Side-chain replacements in a nanobody designed against ARAD1C33550p

A histidine flanked by two valines on a β-strand was the most distinctive residue of the site on the target, ARAD1C33550p. This strand offered both backbone hydrogen bonds and a nonpolar surface, with charged residues on the helices nearby. All structures and outcomes here were computed rather than measured, and experiments might show different effects on binding.

Target sequence: MSTKDKVEQYIKEHKVFIASKSYCPFCKRAKDLLRSLDVEFFAIELDQIPDGAEIQDILEEITKQRTVPNIFINGVHVGGCDDLFKAHDSGKLKELLGQ

Starting nanobody: QVQLQESGGGLVQAGGSLRLSCAASGGTSSLAAMAWFRQAPGKAREFAAGIIRKGGLTDYEDSVKGRFTISRDNAKNTMYLQMNSLKPEDTAVYYCAAPKFLNLKARYEEKGYDYWGKGTQVTVSS

A model of the two together, with the target as the first chain:
């Protein structure tokens, strides 16, 4: 299974998928928001896995975003930490999570 | 490869209605979203309406809100655009589009979409 197939599988199979780095404060903020809303998420820590750099390259190609957190909800690319908070504040986060 | 095919365009008098269809085929089970773009004569192709498969979120360009309704039949992998109260300024080629992965920030832009239909002409006479 290629790394690209693996990335697509992460996005497809998880309601919330986060590409993260373990040392990133914005990644922690995004996770803390989701936890406060009792929302489950699947995160991979790119700095702690052998193919993390390749995964980040693939995510940048797909989304035009290299930065972490890189957040997907039900297959939709939401963006980074600020984008997640904006989606929450506007009520769009509940809609993306629904059904 | 994903293929999109529009149908339902035509000539209609102002105030009339048309229903556009976009059939998706070729590995479409994972499409998260679909959208309609339109290109009026001499203008850029612009977002008209979009729909997200999960949650049913719909979005409309301001000039069509209340007149156009987007819907999706997931079992048939088909998207519809019901266009009511048509105006001459709605005259355009209408394109069905779908992304491999929808970028929420790019959902109103051509670059946010990977697959495109050939387009169907809608002409609204006064």
């Amino acid at each position: 299974m290629s790394t690209k197939d693996k990335v697509e599988q992460y996005i497809k199979e998880h309601k919330v998928f986060i590409a993260s780095k373990s040392y990133c404060p914005f990644c922690k903020r995004a996770k803390d928001l989701l936890r406060s809303l009792d929302v489950e998420f699947f995160a991979i820590e790119l700095d702690q896995i052998p193919d993390g750099a390749e995964i980040q390259d693939i995510l940048e190609e797909i989304t035009k975003q290299r930065t972490v957190p890189n957040i997907f909800i039900n297959g939709v690319h939401v963006g980074g930490c600020d984008d997640l908070f904006k989606a929450h504040d506007s009520g769009k986060l509940k809609e993306l999570l629904g059904q | 490869q994903v293929q999109l095919q529009e149908s339902g365009g035509g000539l209609v008098q102002a105030g009339g209605s048309l229903r556009l269809s976009c059939a998706a085929s070729g590995g479409t089970s994972s499409l998260a979203a679909m959208a309609w773009f339109r290109q009026a004569p001499g203008k850029a192709r612009e977002f008209a309406a979009g729909i997200i498969r999960k949650g049913g979120l719909t979005d409309y360009e301001d000039s069509v809100k209340g007149r156009f309704t987007i819907s999706r039949d997931n079992a048939k992998n088909t998207m519809y655009l019901q266009m009511n109260s048509l105006k001459p300024e709605d005259t355009a080629v209408y394109y069905c589009a779908a992304p491999k992965f929808l970028n929420l920030k790019a959902r109103y832009e051509e670059k946010g979409y990977d697959y495109w239909g050939k387009g169907t002409q809608v002409t609204v006479s006064s």

Residues were numbered sequentially along each chain, without an antibody numbering scheme. In the starting binder, CDR3 residues L102 and L104 paired their backbones with target H77 and lay against target V76, while binder K105 formed a salt bridge with target D83. From CDR2, I52, K54 and L57 met target V76, N74 and K92, respectively. Each variant was built from, and compared with, the best design so far.

1. Replacement of L to H at position 57 was predicted to be deleterious and was not kept. The CDR2 leucine had rested against target K92, whereas the variant could not be placed reliably on the target. The polar imidazole may have been a poorer partner for the hydrocarbon stem of that lysine.

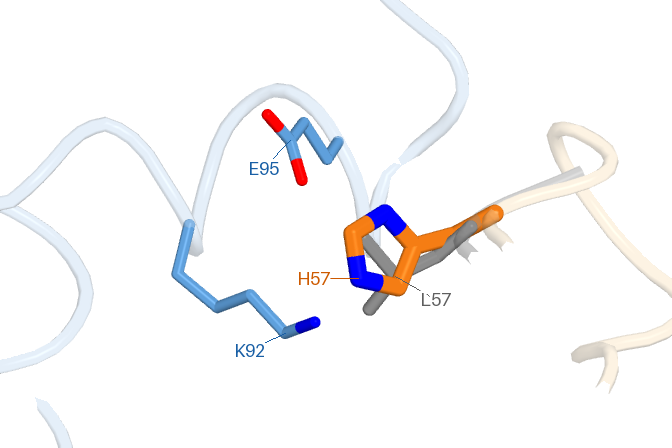
L to H at position 57, with the old side chain in gray, the new one in orange, and target K92 and E95 in blue. Only one of the repeated predictions is pictured each time, with dashes for its possible hydrogen bonds; the discussion ignores those that don't recur across predictions.

2. A variant combining A to P at position 32 with L to N at position 102 scored below the starting design and was dropped. Binder A32, in CDR1, had grazed target N74 and G75, and binder L102 had covered target V76. No dependable binding mode emerged, so proline's backbone constraint could not be separated from the loss of nonpolar surface.

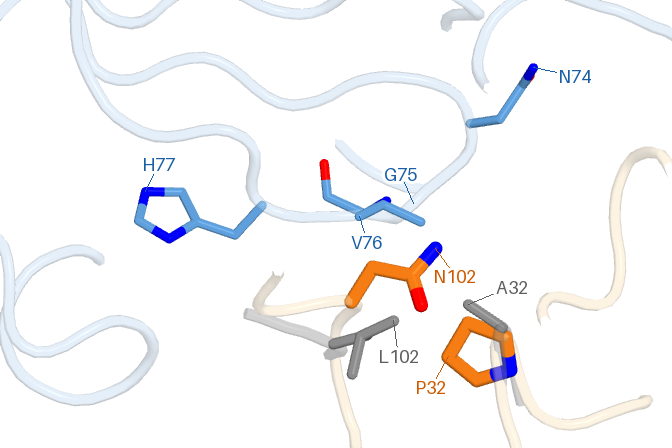
L to N at position 102 and A to P at position 32, overlaid on the earlier pose beside target N74, G75, V76 and H77.

3. Together, L to Y at position 57 and N to S at position 103 were predicted to be beneficial, and both were carried forward. The tyrosine reached beyond target K92 to E95 and L96, and binder residues 56 and 57 both gained backbone hydrogen bonds to target E95. Binder I52 also reached target L96. The serine lost asparagine's hydrogen bond to the target T63 backbone, making CDR2 the likelier, though unproven, source of the gain.

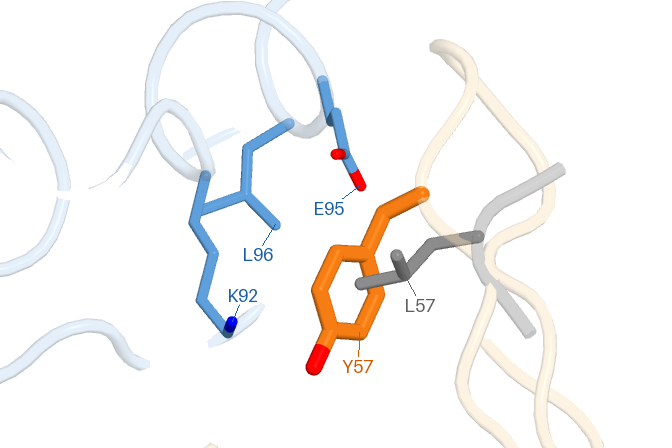
L to Y at position 57, with target K92, E95 and L96.

4. The pairing of L to I at position 31 and L to F at position 102 scored above variant 3 and became the best design so far. Neither residue at position 31 contacted the target consistently. Binder F102 preserved the contact with target V76 and the backbone bond to target H77. Its ring may have covered the valine more fully, but neither replacement was tested alone.

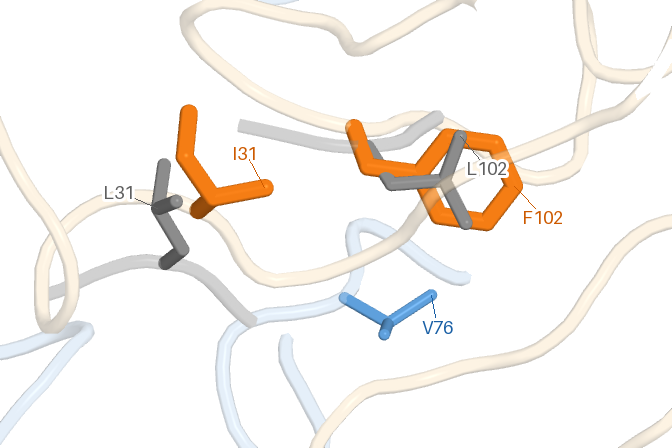
L to F at position 102 and L to I at position 31, with target V76.

5. Changing K to S at position 54 and F to S at position 102 was expected to hurt greatly, and variant 4 was retained. Binder S54 no longer reached target N74, although S102 kept the same partners as phenylalanine. Both CDR2 backbone bonds to target E95 disappeared, suggesting that the two small side chains supported the interface less well.

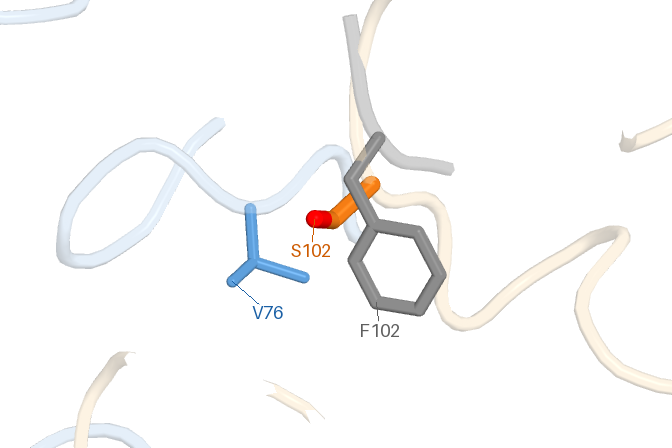
F to S at position 102, beside target V76.

6. The single replacement L to Y at position 104 scored far below variant 4 and was discarded. Leucine had fitted among target V76, V78 and L96. Tyrosine kept the backbone bond to target H77 but left V76 and extended toward target A87 and K92, while CDR2 lost its backbone bonds to target E95. The hydroxyl-tipped ring was probably too long or too polar for this hydrophobic patch.

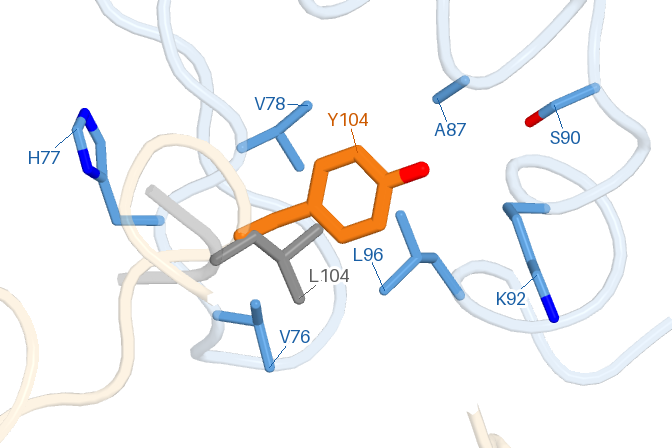
L to Y at position 104, among target residues including V76, V78, A87, K92 and L96.

7. A to G at position 32, with Y to D at position 57, was predicted to be deleterious and was not adopted. Aspartate formed a salt bridge with target K92 but also approached the like-charged target E95, and glycine lost alanine's light contacts with target N74 through V76. The binder shifted, its L104 leaving target V78. The new ion pair apparently did not offset these changes.

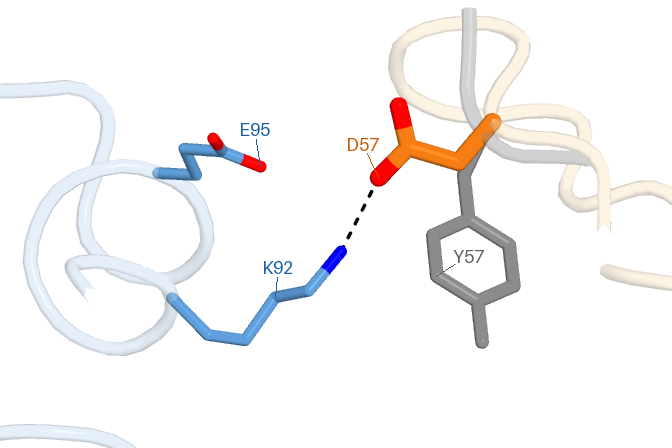
Y to D at position 57 near target K92 and E95, with the old binder overlaid on the new pose.

8. With Y to K at position 57 and L to S at position 104, the design scored far below variant 4 and was set aside. No reliable complex was obtained. Both outgoing side chains had touched target L96, so lost nonpolar packing was a plausible cause, perhaps compounded by placing a lysine near target K92.

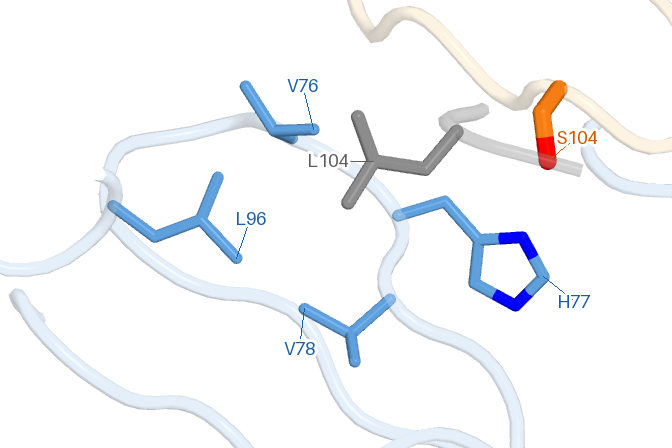
L to S at position 104, with target V76, H77, V78 and L96.

9. The combination of F to L at position 101 and F to Q at position 102 was predicted to be neutral, leaving variant 4 in place. Binder L101 kept target I62 and exchanged target E8 for H77, while binder Q102 retained the contact with target V76 and the backbone bond. Aromatic rings thus seemed dispensable here. CDR2 lost its backbone bonds to target E95, possibly balanced by new contacts from binder K105 to target Q65, H77 and G79.

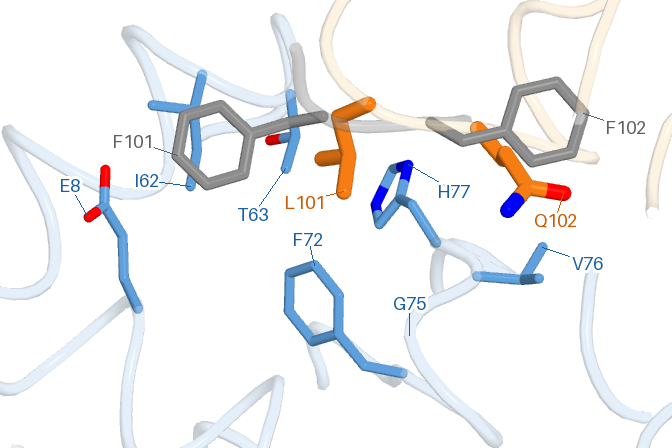
F to L at position 101 and F to Q at position 102, with target residues including E8, I62, V76 and H77.

10. K to R at position 54 and S to T at position 103 were jointly expected to help, and both were kept. Arginine stayed against target N74 and added a hydrogen bond to the target K12 backbone, consistent with its long reach and multiple donors. Threonine, like serine, touched and hydrogen-bonded to target H77. Either the new bond or threonine's preference for an extended backbone could have contributed.

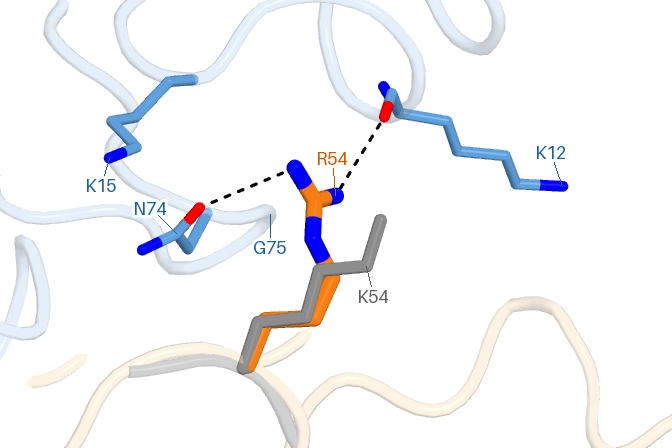
K to R at position 54, with target K12, K15, N74 and G75.

11. On its own, G to N at position 56 scored above variant 10 and became the best design so far. Asparagine preserved the backbone hydrogen bond to target E95 and added a contact with target G98. The gain probably came from giving CDR2 a side chain to lay against the target's terminal loop.

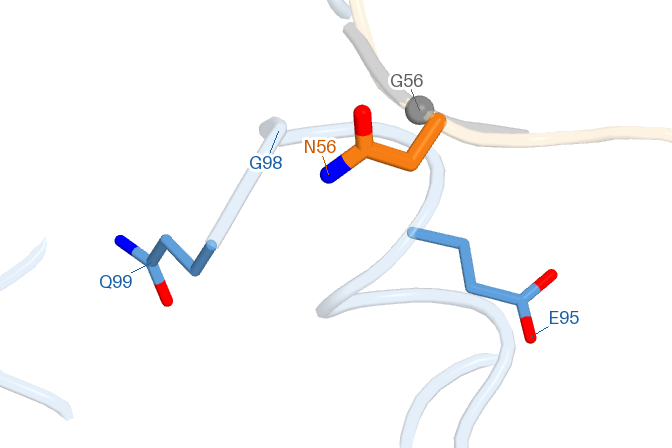
G to N at position 56, with target E95, G98 and Q99.

12. F to I at position 101, together with T to S at position 103, was expected to hurt, and variant 11 was retained. Isoleucine kept target I62 but lost target E8. Serine still touched target H77 and formed a hydrogen bond to it, so the contacts did not clearly identify the cause.

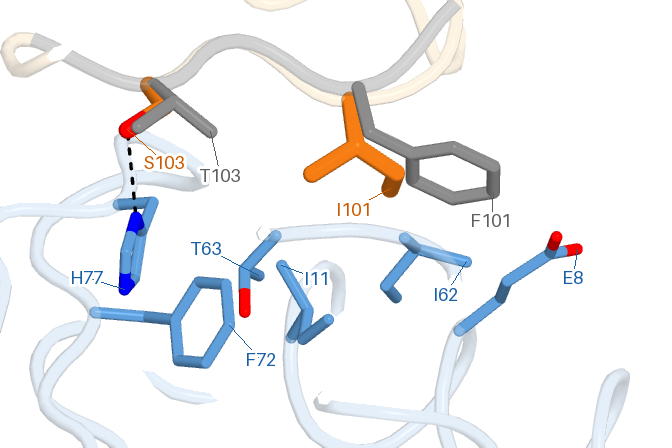
F to I at position 101 and T to S at position 103, with target residues including E8, I62 and H77.

13. Replacement of R to N at position 107 was predicted to be deleterious and was not carried forward. The CDR3 arginine had lain near the like-charged target K92, whereas asparagine made no persistent contact. Removing an apparent repulsion therefore brought no benefit, a result the contacts left unexplained.

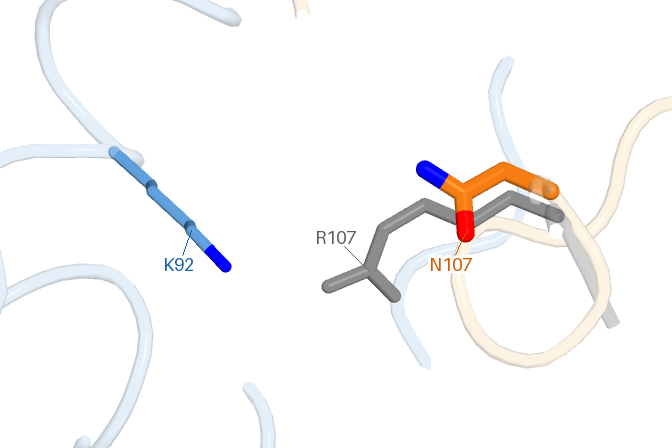
R to N at position 107, with target K92.

14. A variant bearing A to G at position 33 and F to I at position 101 scored above variant 11 and became the best design so far. Position 33, in CDR1, had no lasting target contact before or after, and isoleucine again kept target I62 while losing E8. Because variant 12 shared this isoleucine, the difference pointed to an indirect benefit of binder G33, the value of retaining T103, or both.

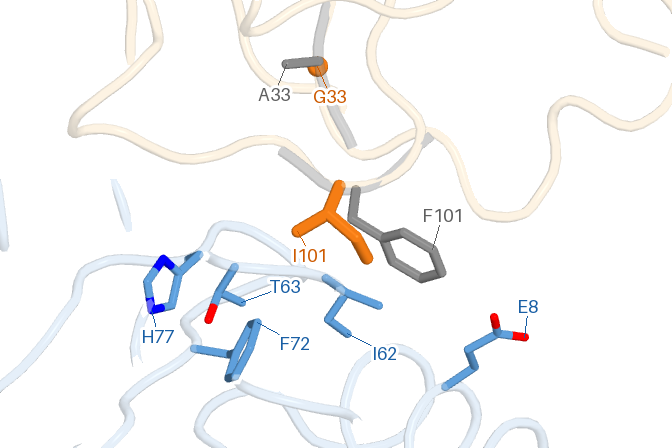
F to I at position 101 and A to G at position 33, with target residues including E8, I62 and F72.

15. I to A at position 52, combined with Y to L at position 57, was predicted to be strongly deleterious and was rejected. Isoleucine had bridged target V76 and L96, whereas alanine only brushed V76. Leucine kept tyrosine's packing partners, but binder residues 56 and 57 lost their bonds to the target E95 backbone. New polar contacts, including a salt bridge from binder D59 to target K92, evidently did not compensate.

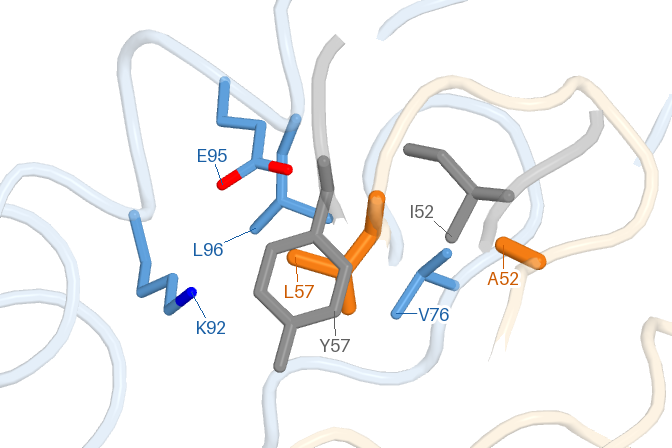
Y to L at position 57 and I to A at position 52, with target V76, K92, E95 and L96.

16. Alone, I to E at position 52 scored far below variant 14 and was dropped. Glutamate still touched target V76 but lost target L96, and the binder moved, breaking the backbone bond from its N56 to target E95. The likely cost was placing a carboxylate, which favors water, against a nonpolar surface.

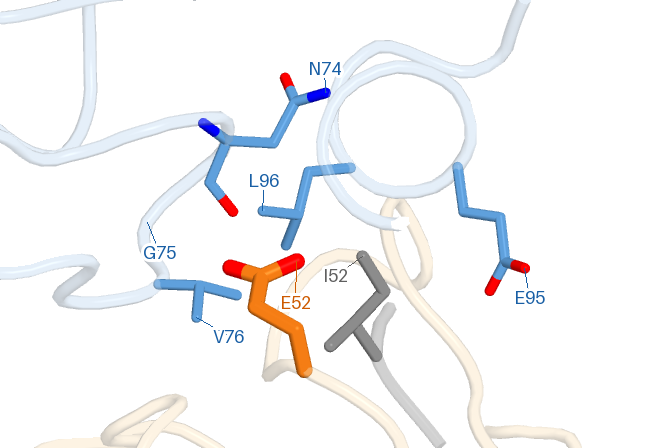
I to E at position 52, with target N74, G75, V76, E95 and L96.

17. Changing F to N at position 102 and L to P at position 104 was expected to hurt severely, and neither was kept. Both positions had formed backbone bonds with target H77, and the variant had no trustworthy placement. Proline lacks an amide hydrogen and may have disrupted this pairing, although asparagine at 102 had also accompanied an uncertain pose in variant 2.

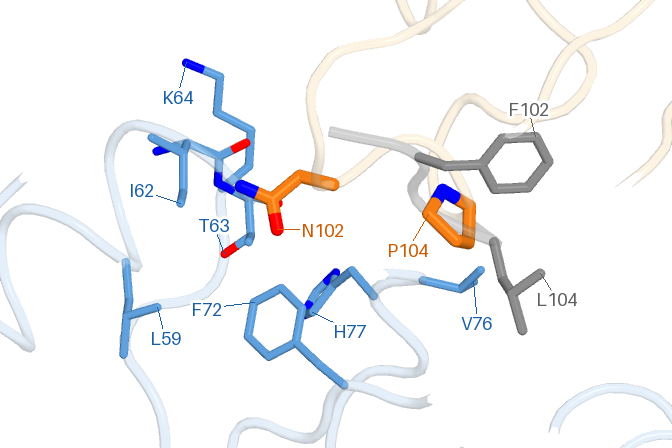
L to P at position 104 and F to N at position 102, overlaid on the earlier pose near target residues including I62, V76 and H77.

18. With I to V at position 52 and L to F at position 104, the design scored about level with variant 14, which was retained. Valine only skimmed target V76 and L96. Phenylalanine kept target V76 and the H77 backbone bond, trading target V78 for K92 and L96. Comparison with variant 6 hinted that tyrosine's hydroxyl mattered more than its ring, although the backgrounds differed.

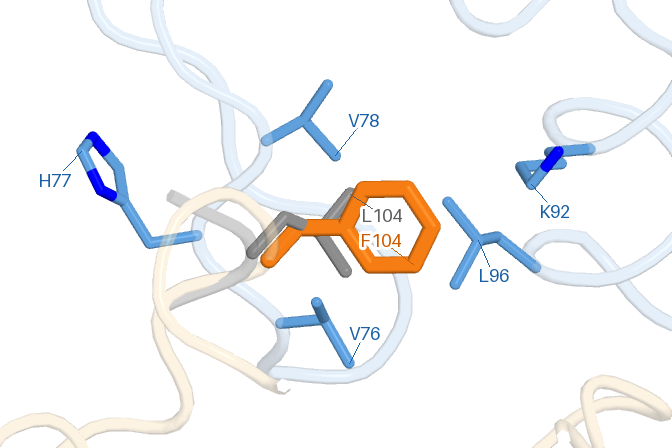
L to F at position 104, with target V76, H77, V78, K92 and L96.

19. Y to P at position 57 and K to R at position 105 were together predicted to be highly deleterious and were not adopted. Proline touched only target E95, and both CDR2 backbone bonds to that residue were lost. Arginine gave up lysine's salt bridge with target D83 for glancing contacts with target T63, K64 and Q65. Either loss could have contributed.

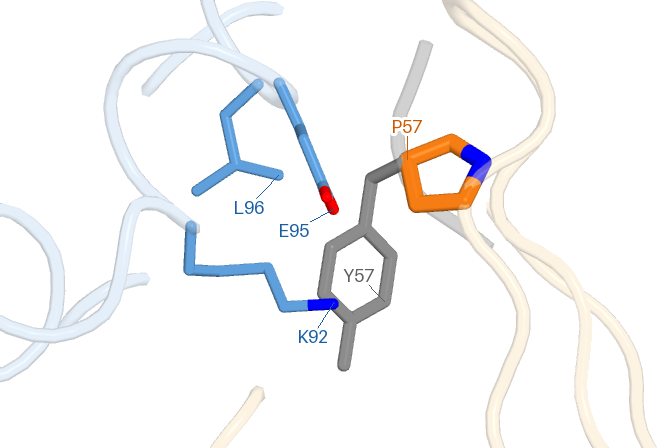
Y to P at position 57, with target K92, E95 and L96.

Variant 14 was the best design overall and scored far above the start, with a confidently predicted interface. Its new residues were I31, G33, R54, N56, Y57, I101, F102 and T103.

Final nanobody: QVQLQESGGGLVQAGGSLRLSCAASGGTSSIAGMAWFRQAPGKAREFAAGIIRRGNYTDYEDSVKGRFTISRDNAKNTMYLQMNSLKPEDTAVYYCAAPKIFTLKARYEEKGYDYWGKGTQVTVSS

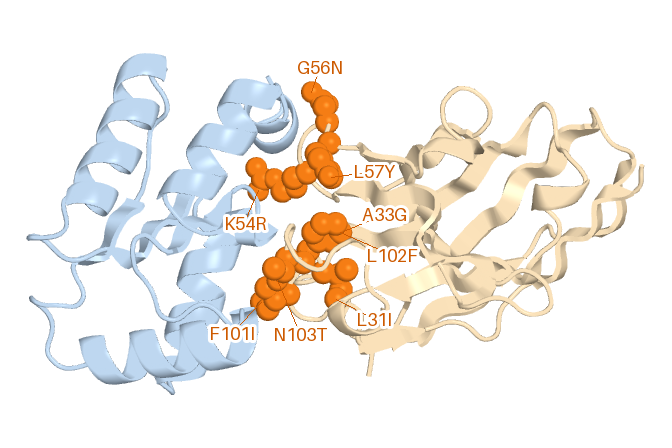
The whole final complex, with the target in pale blue, the binder in pale orange, and side chains that differ from the start as orange spheres.

The predictions favored a binder that paired its backbone with the target in two places and covered the nonpolar surface between them. In CDR3, positions 102 and 104 bonded to target H77. Position 104 suited a hydrophobic side chain, leucine or possibly phenylalanine, while 102 carried phenylalanine but tolerated glutamine in one combination. Around them, the preferred design placed a nonpolar residue at 101 against target I62, threonine at 103 against target H77 and lysine at 105 opposite target D83, and it kept arginine at 107.

In CDR2, the predictions favored isoleucine at 52 over target V76 and L96, arginine at 54 beside target N74, and asparagine at 56 and tyrosine at 57 along the target E95 backbone. They disfavored glutamate at 52, histidine at 57, tyrosine at 104 and asparagine at 107. Paired replacements also argued against proline at 57 or 104, charge at 57, alanine at 52, and small polar side chains at 102 or 104.